Side-chain edits in a minibinder against a bacterial acyltransferase

The target was 1-acyl-sn-glycerol-3-phosphate acyltransferase from Brachybacterium.

Target sequence: MPLLRSWDVGTAREPARRAGLVIGLAQLPLRPLVTLLSRPQWQGAENFPASGAVIACGNHLSAFDPFGYGHLLQASGIAPRFLAKESLFRVPLLGALLRSARQIPVLRGTSRSGDALDAAREALARGELLMVFPEGTYTRDPELWPMQARLGAARLALSTGAPLLPIATWGGRGLWPVGSPLPRPGRGRRVRMRVGAPFTAAVGQGETEHEAALRVTEELMARIAALLGELRGLTPPAHLHDPRTDSHRPEIGRTDPGFRAPTEPRR

Starting binder sequence: MSAAAKLFLHLFAMFFLFYYYQVRTGGGAGDDDDDDDDDKALEEETDAEVKRGAAIVAPAFERAKREDPEFRALADELMR

The predicted pose of the binder on its target:
Amino acid sequence: MPLLRSWDVGTAREPARRAGLVIGLAQLPLRPLVTLLSRPQWQGAENFPASGAVIACGNHLSAFDPFGYGHLLQASGIAPRFLAKESLFRVPLLGALLRSARQIPVLRGTSRSGDALDAAREALARGELLMVFPEGTYTRDPELWPMQARLGAARLALSTGAPLLPIATWGGRGLWPVGSPLPRPGRGRRVRMRVGAPFTAAVGQGETEHEAALRVTEELMARIAALLGELRGLTPPAHLHDPRTDSHRPEIGRTDPGFRAPTEPRR
Amino acid sequence: MSAAAKLFLHLFAMFFLFYYYQVRTGGGAGDDDDDDDDDKALEEETDAEVKRGAAIVAPAFERAKREDPEFRALADELMR
Repeated sequence: MPLLRSWDVGTAREPARRAGLVIGLAQLPLRPLVTLLSRPQWQGAENFPASGAVIACGNHLSAFDPFGYGHLLQASGIAPRFLAKESLFRVPLLGALLRSARQIPVLRGTSRSGDALDAAREALARGELLMVFPEGTYTRDPELWPMQARLGAARLALSTGAPLLPIATWGGRGLWPVGSPLPRPGRGRRVRMRVGAPFTAAVGQGETEHEAALRVTEELMARIAALLGELRGLTPPAHLHDPRTDSHRPEIGRTDPGFRAPTEPRR
Repeated sequence: MSAAAKLFLHLFAMFFLFYYYQVRTGGGAGDDDDDDDDDKALEEETDAEVKRGAAIVAPAFERAKREDPEFRALADELMR
């Protein structure tokens, strides 16, 4: 499979995909730094749809992942658009930066049906590509497979018709361990990513919207797990870890108790 | 330090706080109501940490805008 350098990918001409000045300025130091630290290896970047709305969905292993996905997107000519809790948009300076960078606010914990993702639906209506972590946080699977995910990405796909684009990443946990304030660069630390084929979803005959969201989420996560299996050279588990069965929940940003880093496959 | 370099450092600090929040909380992917008490406590703690960081950076940014007209012009253009 071909490896793409950050400058070798095509330039998107779609206005909805272009970076503004805020993202453009931020990428000046980030792209060389991320390249140097992660030595990225990308496969399947040609699978990014040339235009139109996309719900890009990735697994989440480490503090590095938003930088890794953002780097892949920027190198593909796509401004990174992440979901973020609406309250962050009210934080002085940070809120202005998030709005200027056109990041997507999400209302959580609301009792109003359908309102939580209105900003995401509006962004998709403008033809934007959104980057989503369906798991909602770091995977809790002890072997770093994807865990059971939340339904939001599926609900966006069902309500908007936008395709879901599965992406897998591997190697970020070794580069930036949970609980470490800084990455640990070194020989042999490499972040790999594989972009899968996009797919669309619809509510099936005889399905409720909720039943469709469950089915689509399961399909999405199975596709992400298969891509991760290809990156790891392993068969993914038949059943994804349910994080609600964990007896302990370590604080995010600290080393997980009992965690043992899996052995990286040799090249 | 040039006005552009000062602007970059302030913005980079704020983007770092944003990514820190994303890492800690996942940023939320849906309208799922299955959050437990531990998730809510982590989210509140992380929100407070981000606000504390912003309370350092935002006043310094506003001070730089008042004291350096070149910084102000660049910041106003960027934040349009």

Nothing was measured at the bench; all structures and changes in binding were computed.

1. The first mutant carried Y19D in the binder's first helix, and its predicted affinity was higher. Aspartate lay against target P66 and F67, as tyrosine had, so these nonpolar contacts did not explain the gain. It may have come from new polar links elsewhere: hydrogen bonds from binder Y21 and R24 to target K85 and T137, and a salt bridge from binder D32 to target R108. The edit was kept.

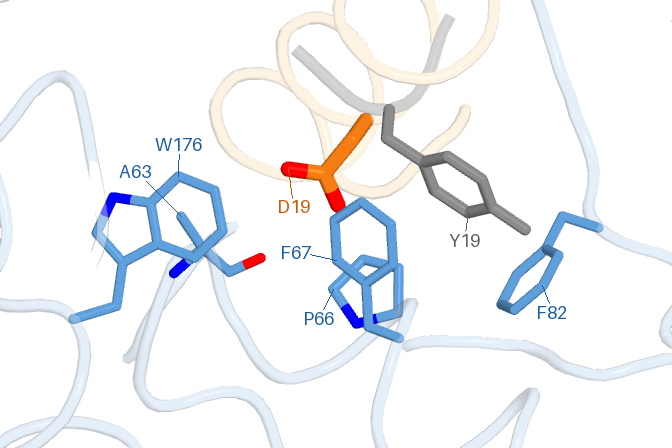
Y19D near target P66, F67 and F82, with the old side chain gray, the new one orange and target residues blue. Each close-up shows one of several predicted models, with close polar atoms joined by dashes; some don't hold up in repeat predictions, and the text doesn't count them.

2. With V23G, a turn farther along the helix, the modelled interaction got stronger. Valine had touched target A63, whereas glycine made a backbone hydrogen bond to target H60. Removing the side chain probably let the main chain approach more closely. Binder F15 and F18 also gained contacts, although the recent hydrogen bonds from Y21 and R24 disappeared. This became the best design so far.

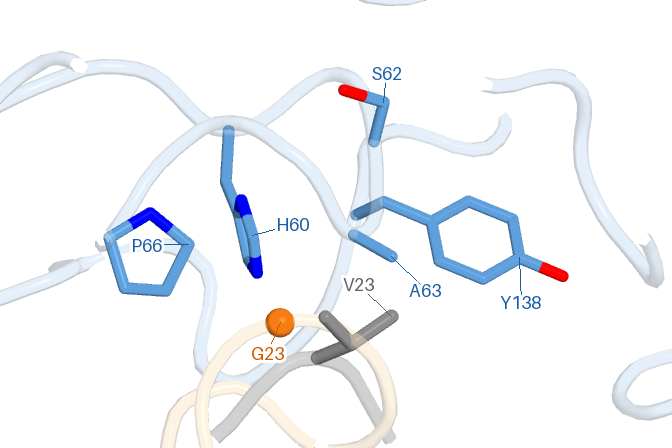
V23G beside target H60, S62 and A63.

3. M79S, in the third helix, was expected to give a weaker binder. Methionine had rested on target A96 and L97, but the short, polar serine found no lasting partner. Binder L11 and M14 also lost target L97, suggesting poorer coverage of this hydrophobic patch in this design. Methionine stayed.

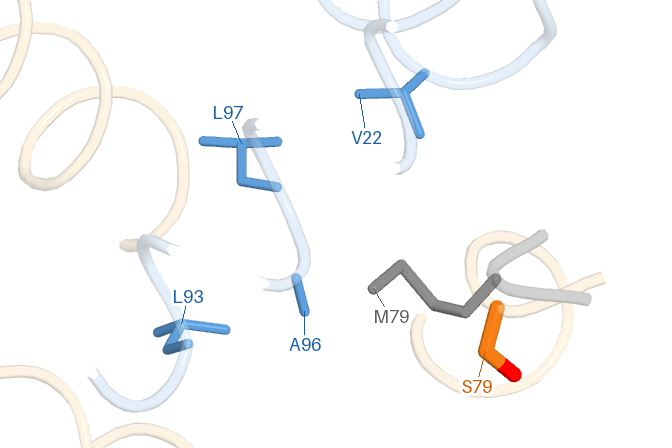
M79S near target L93, A96 and L97.

4. R24T, late in the first helix, lowered predicted affinity. Arginine had only grazed the target, while threonine met target Y138 and made a backbone hydrogen bond to T137. The cost may have lain farther away, where binder F15 and L78 lost target V22 and L25, respectively. The edit was dropped.

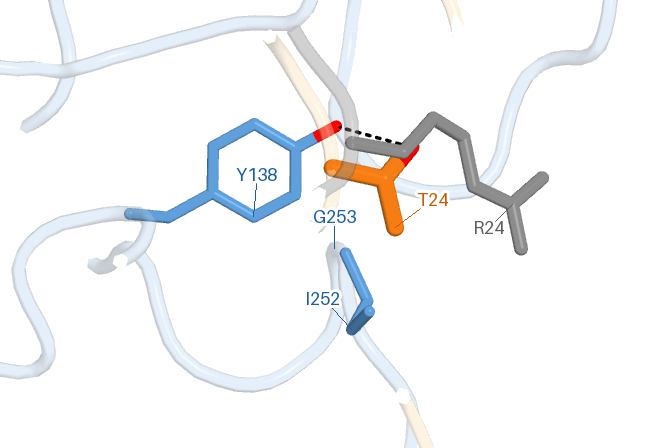
R24T with target Y138, I252 and G253.

5. The modelled interaction got far weaker with D47H in the second helix. Aspartate had sat at the fringe of target K85, S87 and L88, and the histidine mutant could not be placed reliably. Losing a negative charge near the lysine was a plausible but unconfirmed cause. D47 was retained.

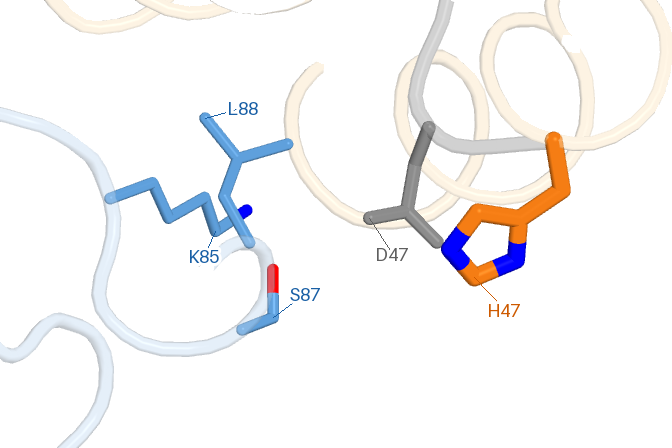
D47H beside target K85, S87 and L88.

6. L11I, D31E and D39W together gave much lower predicted affinity. Binder L11 had touched target L97, loop residue D31 had paired with target R155, and D39 in the second helix had formed salt bridges with target R140 and R150. The mutant had no dependable binding geometry, and no single edit could be blamed. All were discarded.

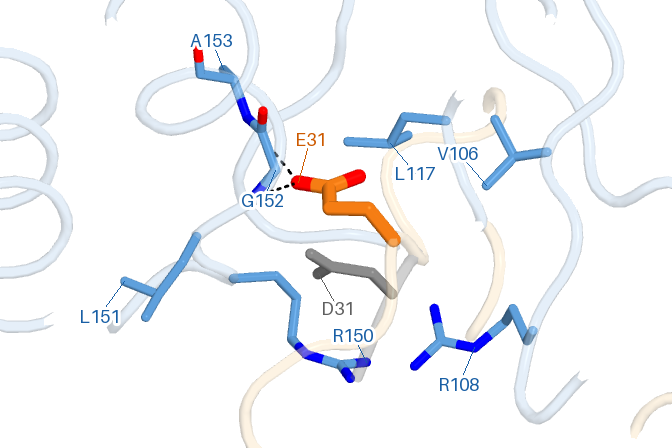
D31E near target V106, R108 and R150.

7. D19Y restored the original tyrosine, and predicted affinity was higher than for the best design so far. The ring kept target P66 and F67 and reached F82, a reasonable match of aromatic side chain to nonpolar pocket, while binder L42 gained target Y138. Because the opposite edit had helped earlier, the preference apparently depended on context, with glycine now at position 23. Tyrosine was carried forward.

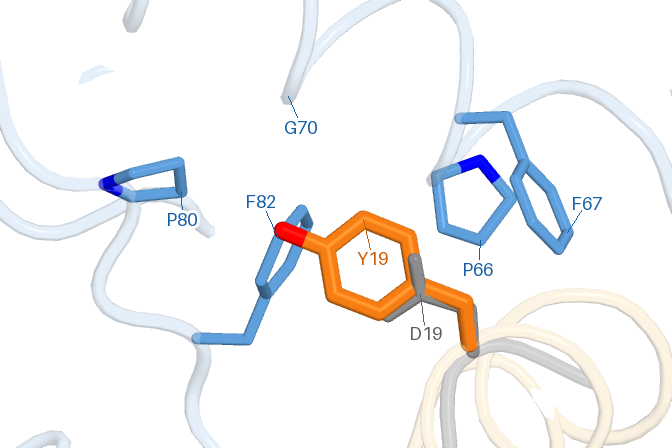
D19Y among target P66, F67 and F82.

8. The mutant combining Y19I with L42Y and V57M in the second helix was expected to be a far weaker binder. Isoleucine held target P66 and F67 but missed F82. Position 42 exchanged target Y138 for R249 and I252, and position 57 lost its faint contact with target L93. Binder F18 and Y20 also parted from target L88 and W176. A disturbed aromatic face may have been responsible, though the edits were not separated. None was kept.

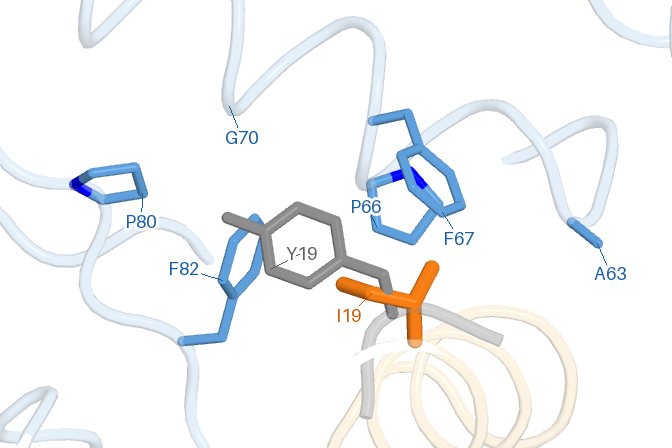
Y19I among target P66, F67 and F82.

9. L78Y left predicted affinity about the same. Both side chains met target V22 from the third helix, suggesting room for a ring but no benefit from one. Leucine remained.

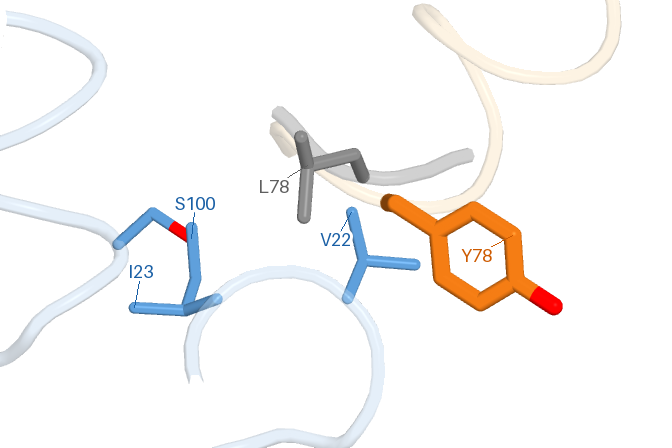
L78Y near target V22, I23 and S100.

10. F16D, in the first helix, made the modelled interaction far weaker. Phenylalanine had lain against target F67 and W176, whereas aspartate scarcely reached F67. The binder shifted, its F18 and Y20 lost target L88 and W176, and its G27 lost a backbone hydrogen bond to target K85. A small, charged group probably could not replace the ring that helped seat the helix. The edit was rejected.

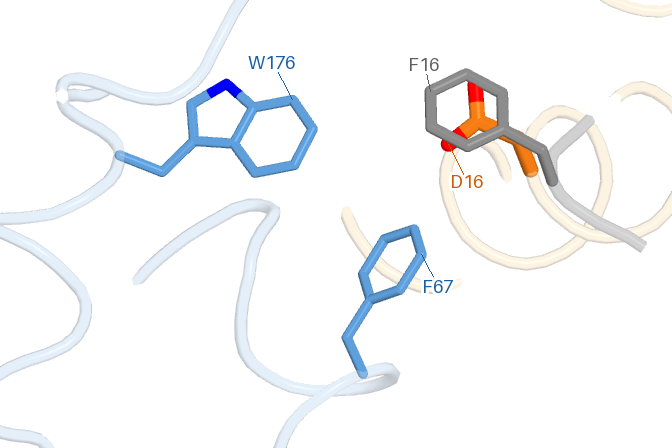
F16D beside target F67 and W176.

11. Predicted affinity was essentially unchanged by D39L. Aspartate's salt bridges to target R140 and R249 gave way to a leucine contact with target T137. Binder D36 now paired with target R140, so a neighbouring acid may have compensated. The best design so far kept D39.

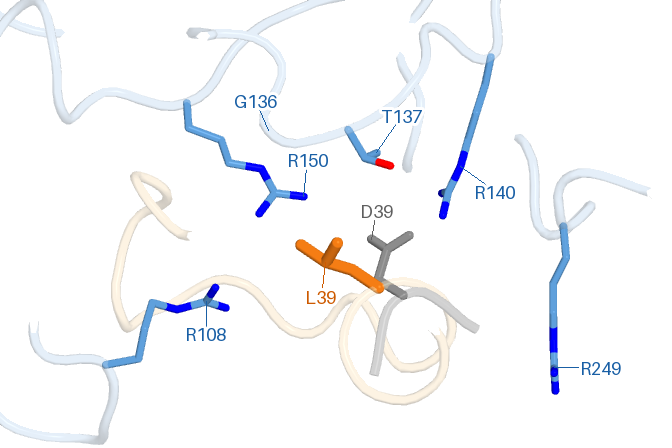
D39L near target T137, R140 and R249.

12. F8T, D35L and M79L together produced a stronger modelled interaction. In the first helix, threonine preserved the contact with target P29. Loop position 35 gave up its salt bridge to target R150, and position 79 traded packing against target A96 and L97 for glancing contacts with L93 and S100. Binder F15 gained target L97, which may have helped, but the contacts at the edited sites did not explain the gain. The edits were carried forward as a group, with no individual credit.

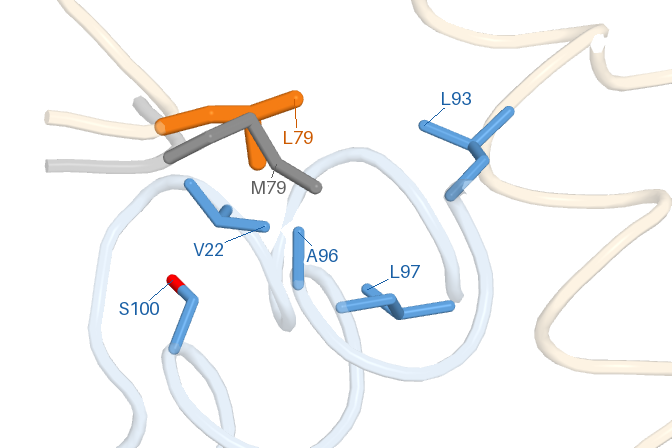
M79L near target L93, A96, L97 and S100.

13. Predicted affinity fell sharply with M14A, T25R and E45W. In the first helix, M14 had nestled among target L93, L94 and L97, and T25 had skirted target G136 and T137. Binder E45, in the second helix, had no regular partner. Alanine would cover less of the leucine cluster, and the larger residues might cause crowding, but the mutant's placement was too uncertain to tell. The set was dropped.

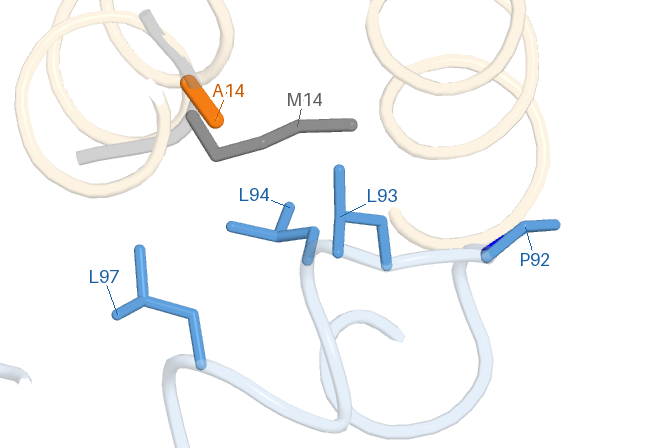
M14A near target L93, L94 and L97, with the mutant laid onto the earlier design's pose.

14. A29E, D39Q and L78M left the modelled interaction about as strong as before. Loop position 29 moved from target V106 to R150 and a hydrogen bond with the G152 backbone. Glutamine replaced salt bridges to target R140 and R249 with a hydrogen bond to T137, and methionine added target L25 to L21 and V22. Gains and losses may have cancelled, and the edits were not adopted.

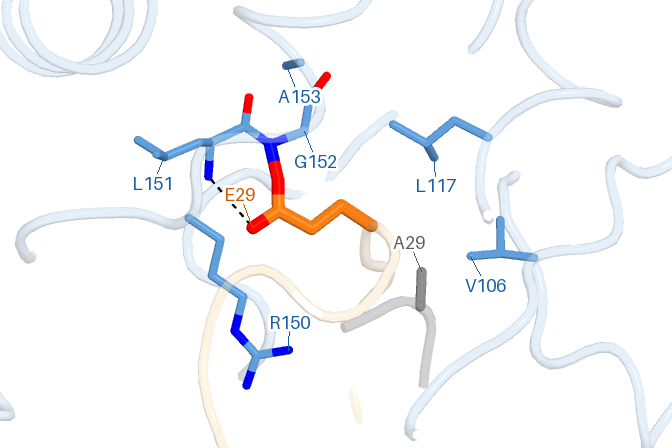
A29E near target V106, R150 and G152, with the old binder laid onto the new pose.

15. The L11V mutant was expected to be a stronger binder. Leucine had touched target A26 in the best design so far, while the shorter, branched valine met V22 and L25 as well. Binder L78 also gained target L25. The smaller side chain probably let the first helix fit more snugly against this target helix, and the edit was kept.

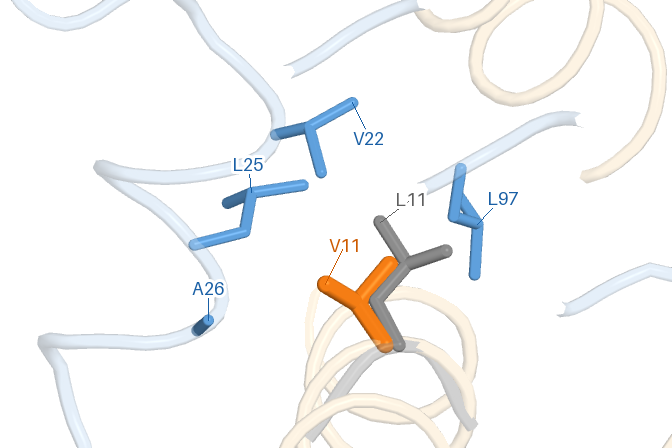
L11V beside target V22, L25 and A26.

16. L79N made little difference to predicted affinity. Leucine, by now resting on target A96 and L97, gave way to an asparagine without a stable contact, and binder L78 lost target L25. The contacts did not explain why this was tolerated when M79S was not, although the surrounding design had changed. Leucine stayed.

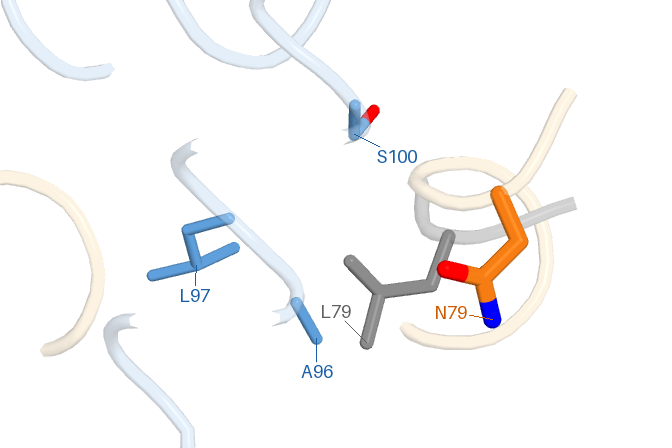
L79N near target A96, L97 and S100.

17. With M14I, D34M and D38S, the binder was expected to be about equally strong. Isoleucine retained target L93, L94 and L97, suggesting that another sizeable hydrophobic residue could serve there. In the loop, methionine stayed against target R150 and reached R244 but lacked aspartate's backbone hydrogen bond to R150. Position 38 remained at the margin of target R249. The edits were not carried forward.

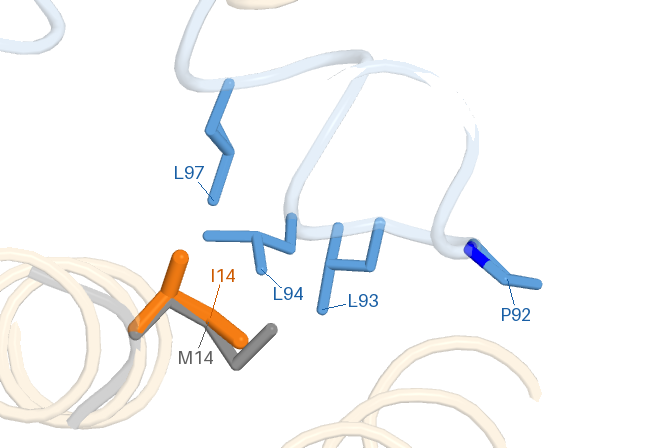
M14I among target L93, L94 and L97.

The best design overall was mutant 15, which differed from the start by F8T, L11V, V23G, D35L and M79L. Its predicted affinity was far higher than that of the start, and its interface was modelled with confidence.

Final binder sequence: MSAAAKLTLHVFAMFFLFYYYQGRTGGGAGDDDDLDDDDKALEEETDAEVKRGAAIVAPAFERAKREDPEFRALADELLR

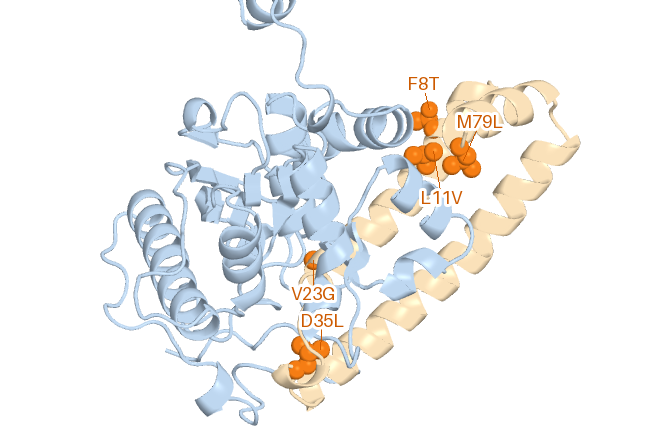
The whole final complex, with the target pale blue, the binder pale orange and side chains that differ from the start as orange spheres.

The predictions favored a binder whose first helix presented a broad hydrophobic face. Aromatic F16 lay against target F67 and W176, and Y19, preferred once G23 was present, reached target P66, F67 and F82. Binder F12, F15, F18 and Y20 extended this face but were never edited, and methionine or isoleucine at 14 covered the target's leucine cluster. Smaller residues did better at two sites: valine at 11, against target V22, L25 and A26, and glycine at 23, beside target H60.

Outside that helix, the predictions favored aspartate at 47, which paired with target K85 in the final complex, as did binder E43. Position 39 tolerated loss of its charge, position 78 accepted several large side chains, and a hydrophobic residue at 79 was the safer choice, though not always necessary. The clearest edits to avoid were F16D and D47H, followed by R24T and M79S. The combinations containing D39W, Y19I or M14A were also strongly disfavored, although the cost could not be assigned to any one edit.